Student: What surface does this 64-residue minibinder cover on its target, a bacterial FAS1-like dehydratase domain-containing protein?

The target is: MSESEDTAVDTPLVTPELLANIGRQDQPRREVVTRRDIKKYAISTGTTIPRYLSGDEAPPMFHVPLFWDVVGMDELSADGVSIDKLLPKFPLEKAMAGGLDITYHKPILPGDWLTATRTLTDIYEKRGRSGPLIFYEVVMEVRDDAGELVVTEKTTRILR

The starting binder is: MKPSVRVKASKIGGKKRYRFTFFFDDDDEFEVADVKIKGDLDDEEVKQAARAILIFPRFLFGLR

The two are predicted to dock like this:
């Protein structure tokens, strides 16, 4: 019964139960942008642009370290459970490199209060050359206190 | 080998888009990852973004 491969059907790994997780959202994380953080990031990334070195404006990619803890610092518990509550348990576990798609809507300035919210926006299956692949997408929206978008980041991950 | 980044600029819907293709080795395998950025970046801002991708690969792919 459980060992018969002859009765196997082409059953999708992305089930209705897994798809039901689409739309899950983290608790919002609010952070203040400081001139000191901008200056440190600017120096570490080697820019020569004066407004970045002075901390008057954040360089590209600054939102990533600003919200590192919000986007799921992976920390294993004593039982090995991931602390990223946004994600369900997937039936494939081997991570492959995916991608990021980032849109900047307006500059990030010292004194800004920014709020990041992550949503699990898609889960889908594709057939790879060596078997099935599962893709999932997480969208992070970063907004200012007026509710206007500052950064949108889509992360795509691939499991096999 | 050392990680490297290749940048390609294009226009989509009248807005500039930059595709950073990141090449690196991870545990005996050659890996390729893309970072796509939409925004009005000048040449120095594009170079800065490429440096950031090369400096912070761990937040993209692992622990830090």
């Amino acid at each position: 019964m459980s060992e018969s491969e002859d009765t196997a059907v082409d059953t999708p790994l992305v089930t209705p139960e897994l798809l039901a997780n689409i739309g899950r959202q983290d608790q919002p994380r609010r952070e203040v942008v400081t001139r000191r953080d901008i200056k440190k990031y600017a120096i570490s990334t080697g820019t020569t642009i004066p407004r970045y070195l002075s901390g008057d404006e954040a360089p590209p990619m600054f939102h990533v370290p600003l919200f590192w803890d919000v986007v799921g610092m992976d920390e294993l518990s004593a039982d090995g459970v991931s602390i990223d509550k946004l994600l369900p348990k997937f039936p494939l576990e081997k991570a492959m490199a995916g991608g990021l798609d980032i849109t900047y809507h307006k500059p990030i300035l010292p004194g800004d209060w920014l709020t990041a919210t992550r949503t699990l926006t898609d889960i889908y299956e594709k057939r790879g050359r060596s078997g099935p692949l599962i893709f999932y997408e997480v969208v992070m929206e970063v907004r200012d206190d007026a509710g206007e978008l500052v950064v949108t980041e889509k992360t795509t991950r691939i499991l096999r | 080998m050392k990680p490297s980044v290749r940048v390609k600029a294009s226009k989509i819907g009248g807005k500039k888009r930059y595709r950073f293709t990141f090449f690196f080795d991870d545990d005996d395998e050659f890996e390729v990852a893309d970072v796509k950025i939409k925004g009005d970046l000048d040449d120095e801002e594009v170079k800065q973004a490429a440096r950031a991708i090369l400096i912070f690969p761990r937040f993209l792919f692992g622990l830090r």

Tutor: It covers an exposed strand edge and a neighbouring patch of helices and loops. The binder's third strand pairs with the backbone of target Leu100, Ile102 and Tyr104, while its helical part lies across target residues including Tyr41, Thr45, Tyr52 and Val64. Every complex here is a computed model, and every binding outcome is a prediction, not a measurement.

Student: What is the net effect on binding of the swap G39L?

Tutor: No net effect is predicted. Binder Gly39, in a loop, has no stable contact with the target, whereas leucine rests against target Tyr104. That extra nonpolar contact brings no evident benefit, so the starting design remains the incumbent, our best so far.

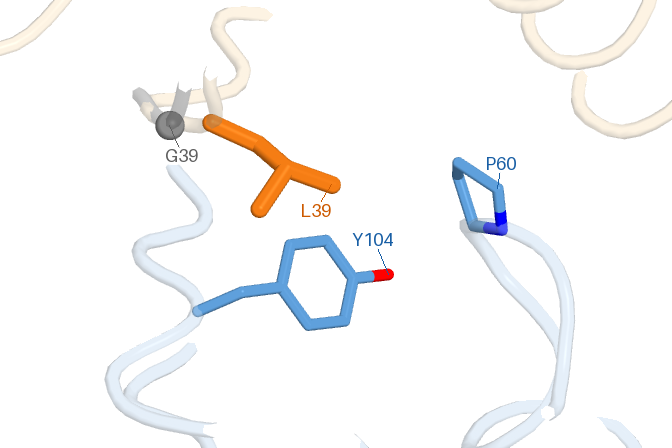
G39L beside target Pro60 and Tyr104, with the old residue gray, the new one orange and target residues blue. Only one of the repeated predictions is pictured each time, with dashes for its possible hydrogen bonds; the description keeps to bonds found in a majority of the models.

Student: Does L63K sacrifice binding strength?

Tutor: Yes, predicted strength drops. Binder Leu63 is a loop residue with no lasting target contact in this design, yet with lysine the binder cannot be placed reliably. The contacts don't explain the loss, and leucine stays.

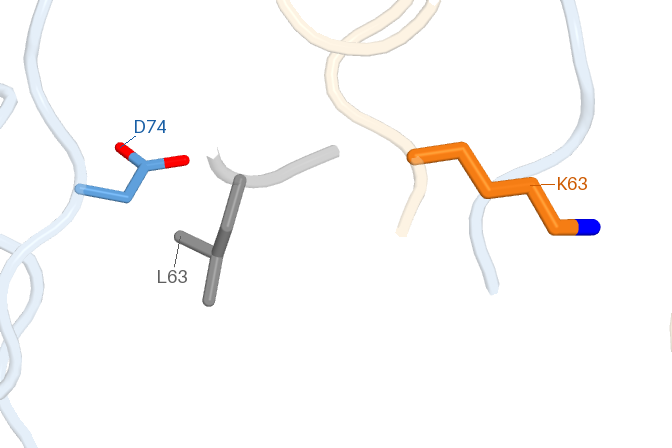
L63K near target Asp74, with the variant laid onto the earlier design's pose.

Student: Does F56M weaken or strengthen binding?

Tutor: It strengthens predicted binding. In the loop between the binder's helices, Phe56 lies against target Tyr41. Methionine keeps that contact and also reaches target Pro65, perhaps because a flexible chain follows this nonpolar surface better than a rigid ring. The F56M design becomes the incumbent.

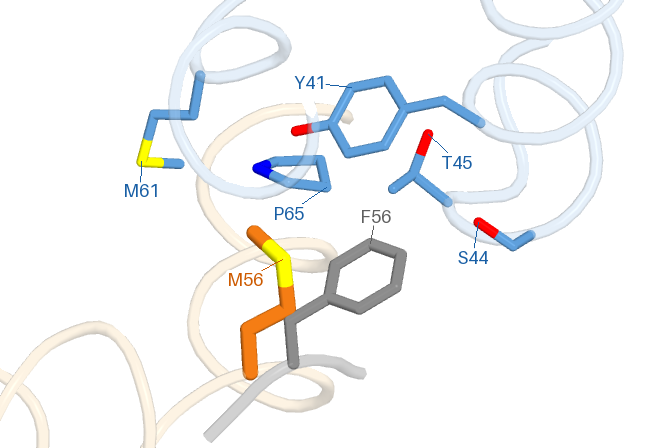
F56M among target Tyr41, Ser44, Thr45, Met61 and Pro65.

Student: Would the I37M design be a stronger or a weaker candidate?

Tutor: Far weaker, by the prediction. Ile37, on the binder's third strand, nestles against target Ile102 and Tyr104, and methionine leaves no dependable model of the complex. Isoleucine branches close to the backbone and favors strands, so it may supply both shape and support here. It stays.

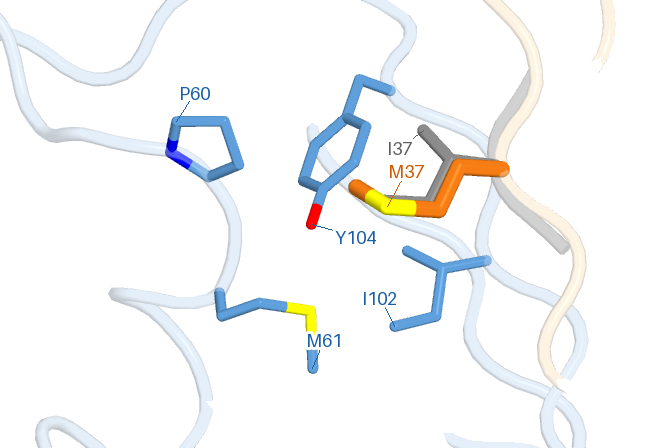
I37M with target Pro60, Met61, Ile102 and Tyr104.

Student: Does R17D cost us anything in binding?

Tutor: Yes, modelled binding falls. Arg17, on the binder's second strand, forms a salt bridge with target Asp101, while aspartate holds no steady contact. Trading an attraction for a like charge probably outweighs the contacts that appear elsewhere, so arginine is kept.

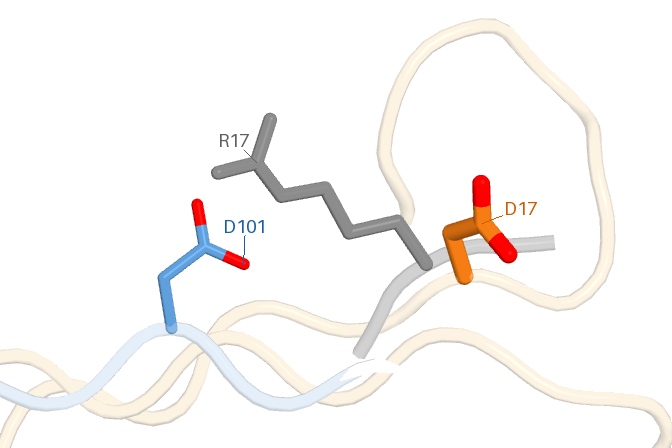
R17D beside target Asp101.

Student: Tell me whether I53V raises binding.

Tutor: It doesn't; it lowers predicted binding sharply. Ile53, in the binder's first helix, presses against target Met61. Valine is only one carbon smaller, yet the binder's placement becomes uncertain, which suggests that this spot needs isoleucine's reach. The incumbent stands.

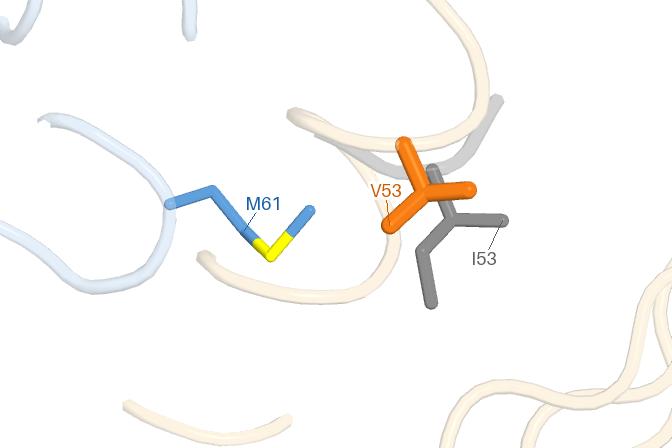
I53V beside target Met61.

Student: What is the net effect of altering the incumbent with E29M?

Tutor: Computed binding is about the same. Glu29, on the binder's third strand, makes a salt bridge with target Arg160, which methionine merely grazes. The bridge appears dispensable, but with nothing gained, glutamate stays.

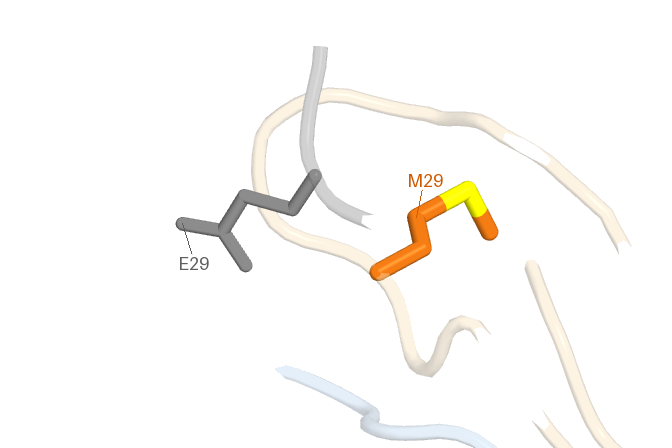
E29M, with the old binder laid onto the new pose and no target residue close enough to draw.

Student: Does E29W give up any binding strength?

Tutor: Yes, it is predicted to bind less well. The bridge to target Arg160 goes, and tryptophan finds no regular partner. Methionine loses that bridge without penalty, so the bulky ring is the likelier problem. The swap is dropped.

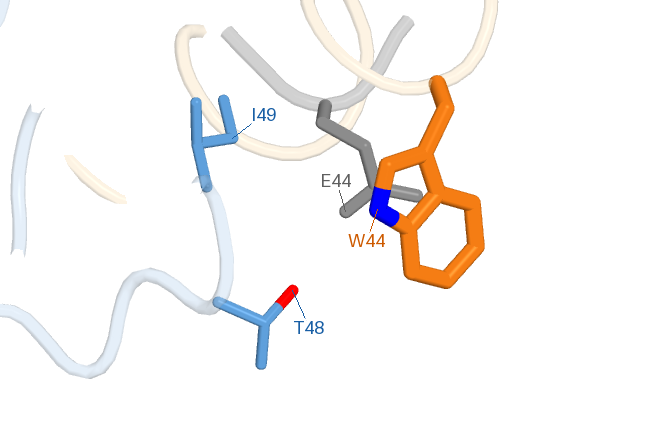
E29W, with the old binder overlaid on the new pose and no target residue within drawing range.

Student: Does E44W weaken or strengthen binding?

Tutor: It weakens it greatly in the prediction. Glu44, in the binder's first helix, leans on target Ile49; with tryptophan, no trustworthy arrangement emerges. A large ring may not fit there even beside a nonpolar neighbour, and glutamate remains.

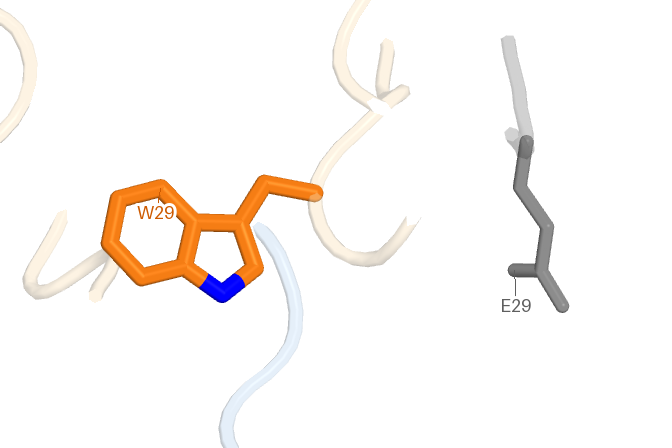
E44W near target Thr48 and Ile49.

Student: Would L63Y make a stronger or a weaker candidate?

Tutor: Weaker, the model suggests. In the incumbent, binder Leu63 now touches target Ala97. Tyrosine touches both that residue and target Met96, but binder Ile53 loses its contact with target Met61. The local gain may come at the expense of packing elsewhere, so leucine is retained.

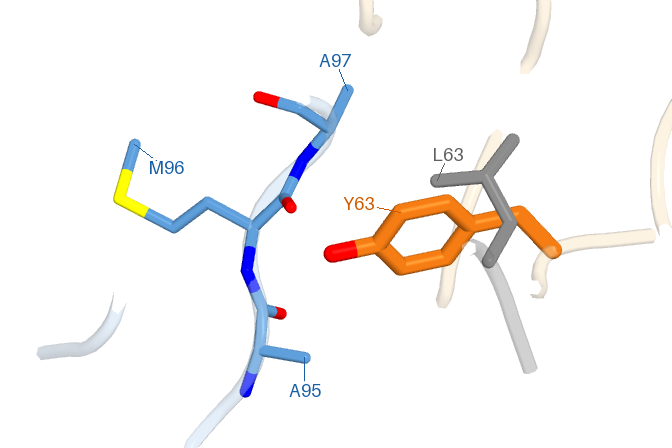
L63Y alongside target Ala95, Met96 and Ala97.

Student: Is there any cost in binding with E45W?

Tutor: Yes, a large predicted one. Glu45, in the binder's first helix, forms a salt bridge with target Arg51 and both hydrogen-bonds to and lies against target Tyr52. Tryptophan leaves the binding position unresolved, plausibly because it removes the charge while adding bulk. The incumbent is unchanged.

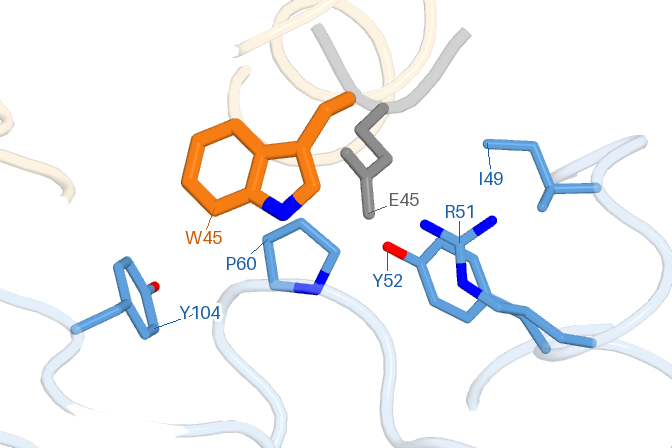
E45W among target Ile49, Arg51, Tyr52, Pro60 and Tyr104.

Student: Say whether F24I raises binding.

Tutor: It doesn't; expected binding goes down. Phe24 reaches from the binder's second strand to target Ala97, and isoleucine, probably too short, loses that contact. A new hydrogen bond from binder Glu44 to target Thr48 doesn't appear to compensate, so phenylalanine stays.

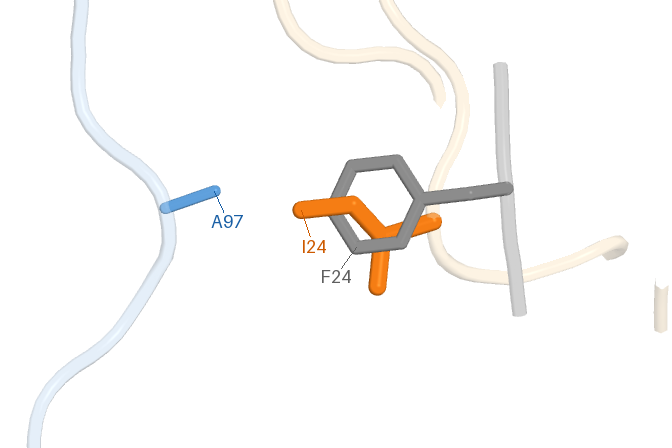
F24I beside target Ala97.

Student: What is the net effect on binding of K38Y?

Tutor: A predicted net gain. Lys38, on the binder's third strand, makes backbone hydrogen bonds with target Ile102 and Tyr104 and rests on target Thr103. Tyrosine keeps all but the Tyr104 bond. Elsewhere, binder Lys36 gains a salt bridge with target Asp101, and binder Glu44 a hydrogen bond to target Thr48. The benefit may be indirect, since the local contacts don't account for it. K38Y joins F56M in the incumbent.

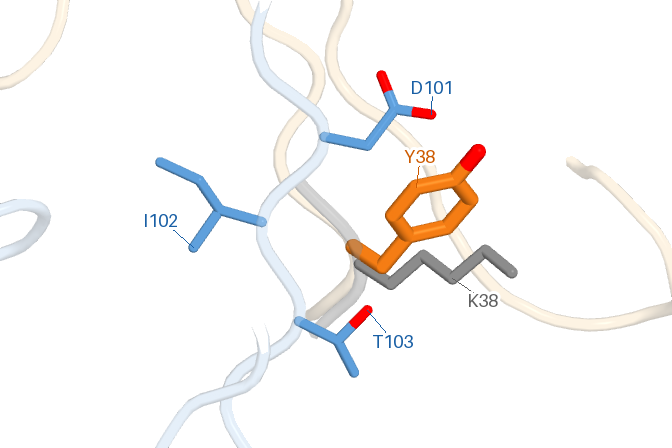
K38Y along target Asp101, Ile102 and Thr103.

Student: Does L60H sacrifice binding strength?

Tutor: Yes, a great deal of it in the model. Leu60, in the binder's second helix, sits against target Val64 and Leu100, and its backbone hydrogen-bonds to target Arg157. Histidine keeps none of this, and neighbouring binder Phe59 and Phe61 lose contacts too. A polar ring seems ill suited to this oily patch, so leucine stays.

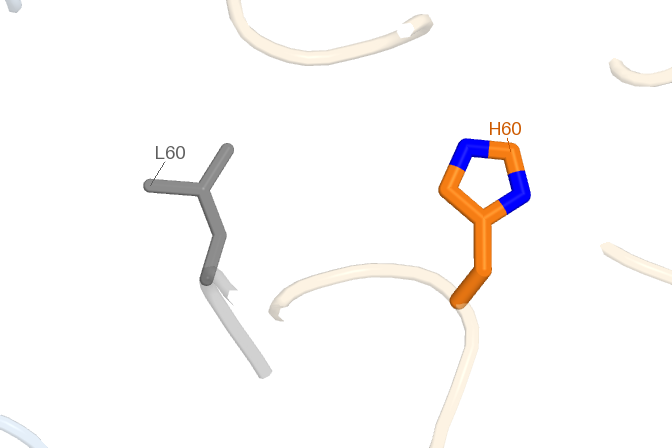
L60H, with the old binder laid onto the new pose and no target residue near enough to show.

Student: Does D34Y weaken or strengthen binding?

Tutor: It strengthens computed binding. Asp34, on the binder's third strand, pairs with target Leu100 through the backbone. Tyrosine keeps that bond, adds another with target Gly98, lies across target Gly98, Gly99 and Leu100, and hydrogen-bonds to target Asp101. Glycines leave a flat, open surface that likely suits a ring, and removing a negative charge near target Asp101 may also help. The incumbent now carries D34Y as well.

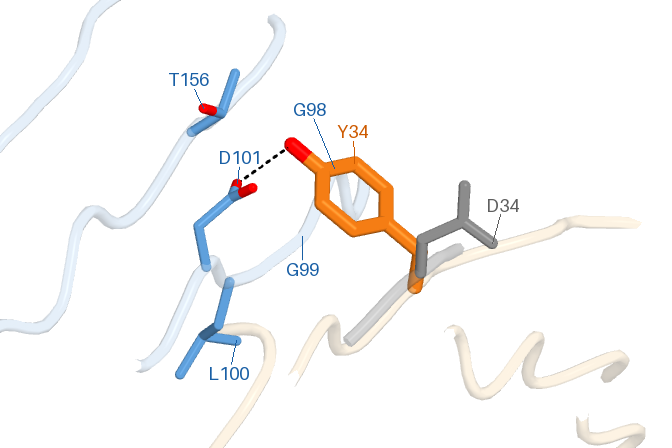
D34Y with target Gly98, Gly99, Leu100, Asp101 and Thr156.

Student: Would the E31T design be a stronger or a weaker candidate?

Tutor: Weaker, going by the prediction. Glu31, on the binder's third strand, only brushes target Met96, Ala97 and Arg160, while threonine settles against that alanine. These contacts offer no clear reason for the decline. Glutamate is kept.

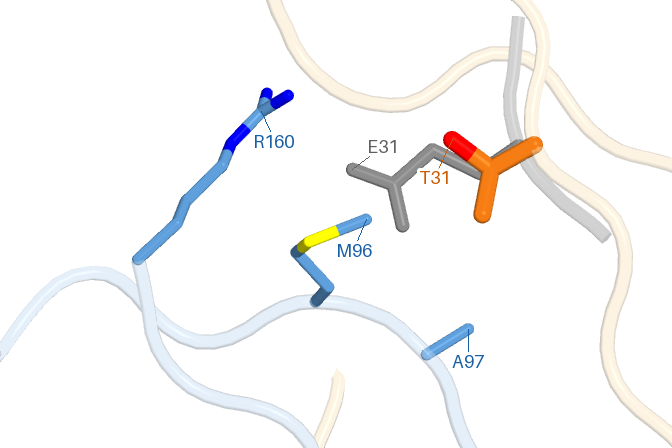
E31T near target Met96, Ala97 and Arg160.

Student: Does E45I cost us anything?

Tutor: Yes, predicted binding declines. Like binder Glu45, isoleucine touches target Ile49 and Tyr52, and it adds target Pro60, but it cannot make the salt bridge to target Arg51 or the hydrogen bond to the tyrosine. Binder Tyr34 and Ile37 also lose contacts. Together with E45W, this suggests that nonpolar contact cannot replace those polar links, so the swap is set aside.

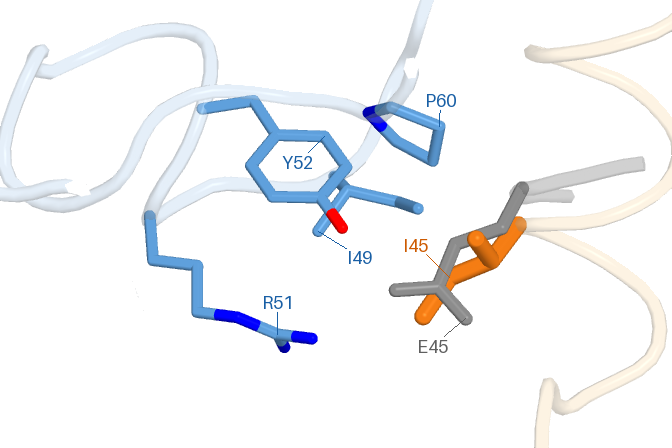
E45I among target Ile49, Arg51, Tyr52 and Pro60.

Student: Tell me whether M56L raises binding.

Tutor: It doesn't; modelled binding falls steeply. Binder Met56 now spans target Tyr41, Val64 and Pro65, whereas leucine just skims the tyrosine, and contacts elsewhere disappear too. Since methionine also outdoes phenylalanine, its long, unbranched shape probably matters more than nonpolar character alone. Methionine stays.

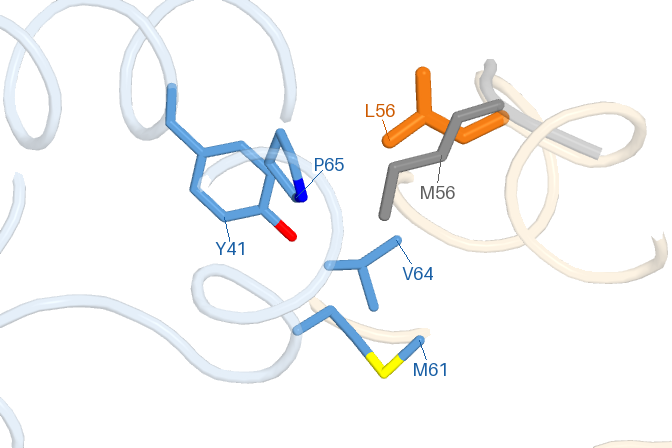
M56L with target Tyr41, Met61, Val64 and Pro65.

Student: Which design is best overall?

Tutor: The one carrying D34Y+K38Y+F56M. It is predicted to bind far better than the start, and its interface is modelled with confidence.

Its sequence is: MKPSVRVKASKIGGKKRYRFTFFFDDDDEFEVAYVKIYGDLDDEEVKQAARAILIMPRFLFGLR

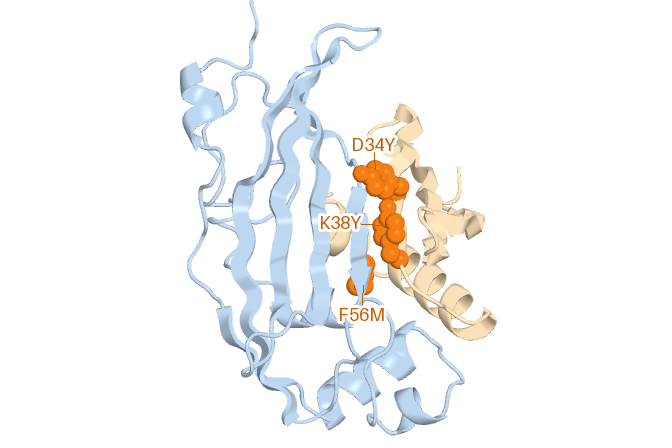
The whole final complex, with the target pale blue, the binder pale orange and the side chains of D34Y+K38Y+F56M as orange spheres.

Student: So what does this target want from a binder?

Tutor: The predictions favor a strand paired with the target's edge from Gly98 to Ile102. On that binder strand they favor Tyr34 over the target's glycines, branched Ile37 against target Met61 and Tyr104, and Tyr38 beside target Asp101 and Thr103. From the binder's second strand, Phe24 and Arg17 both fare better than their replacements.

In the binder's helical part, they favor nonpolar side chains of particular shapes: Ile53 on target Met61, flexible Met56 across target Tyr41, Val64 and Pro65, and Leu60 on target Val64 and Leu100. They also favor acidic binder Glu45 facing target Arg51 and Tyr52.

They argue against tryptophan at binder positions 29, 44 and 45, histidine at 60, threonine at 31, and lysine or tyrosine at 63. Even mild-looking swaps such as I37M, I53V and M56L bring large predicted losses, so at these nonpolar positions the predictions favor matching a side chain's shape as well as its chemistry.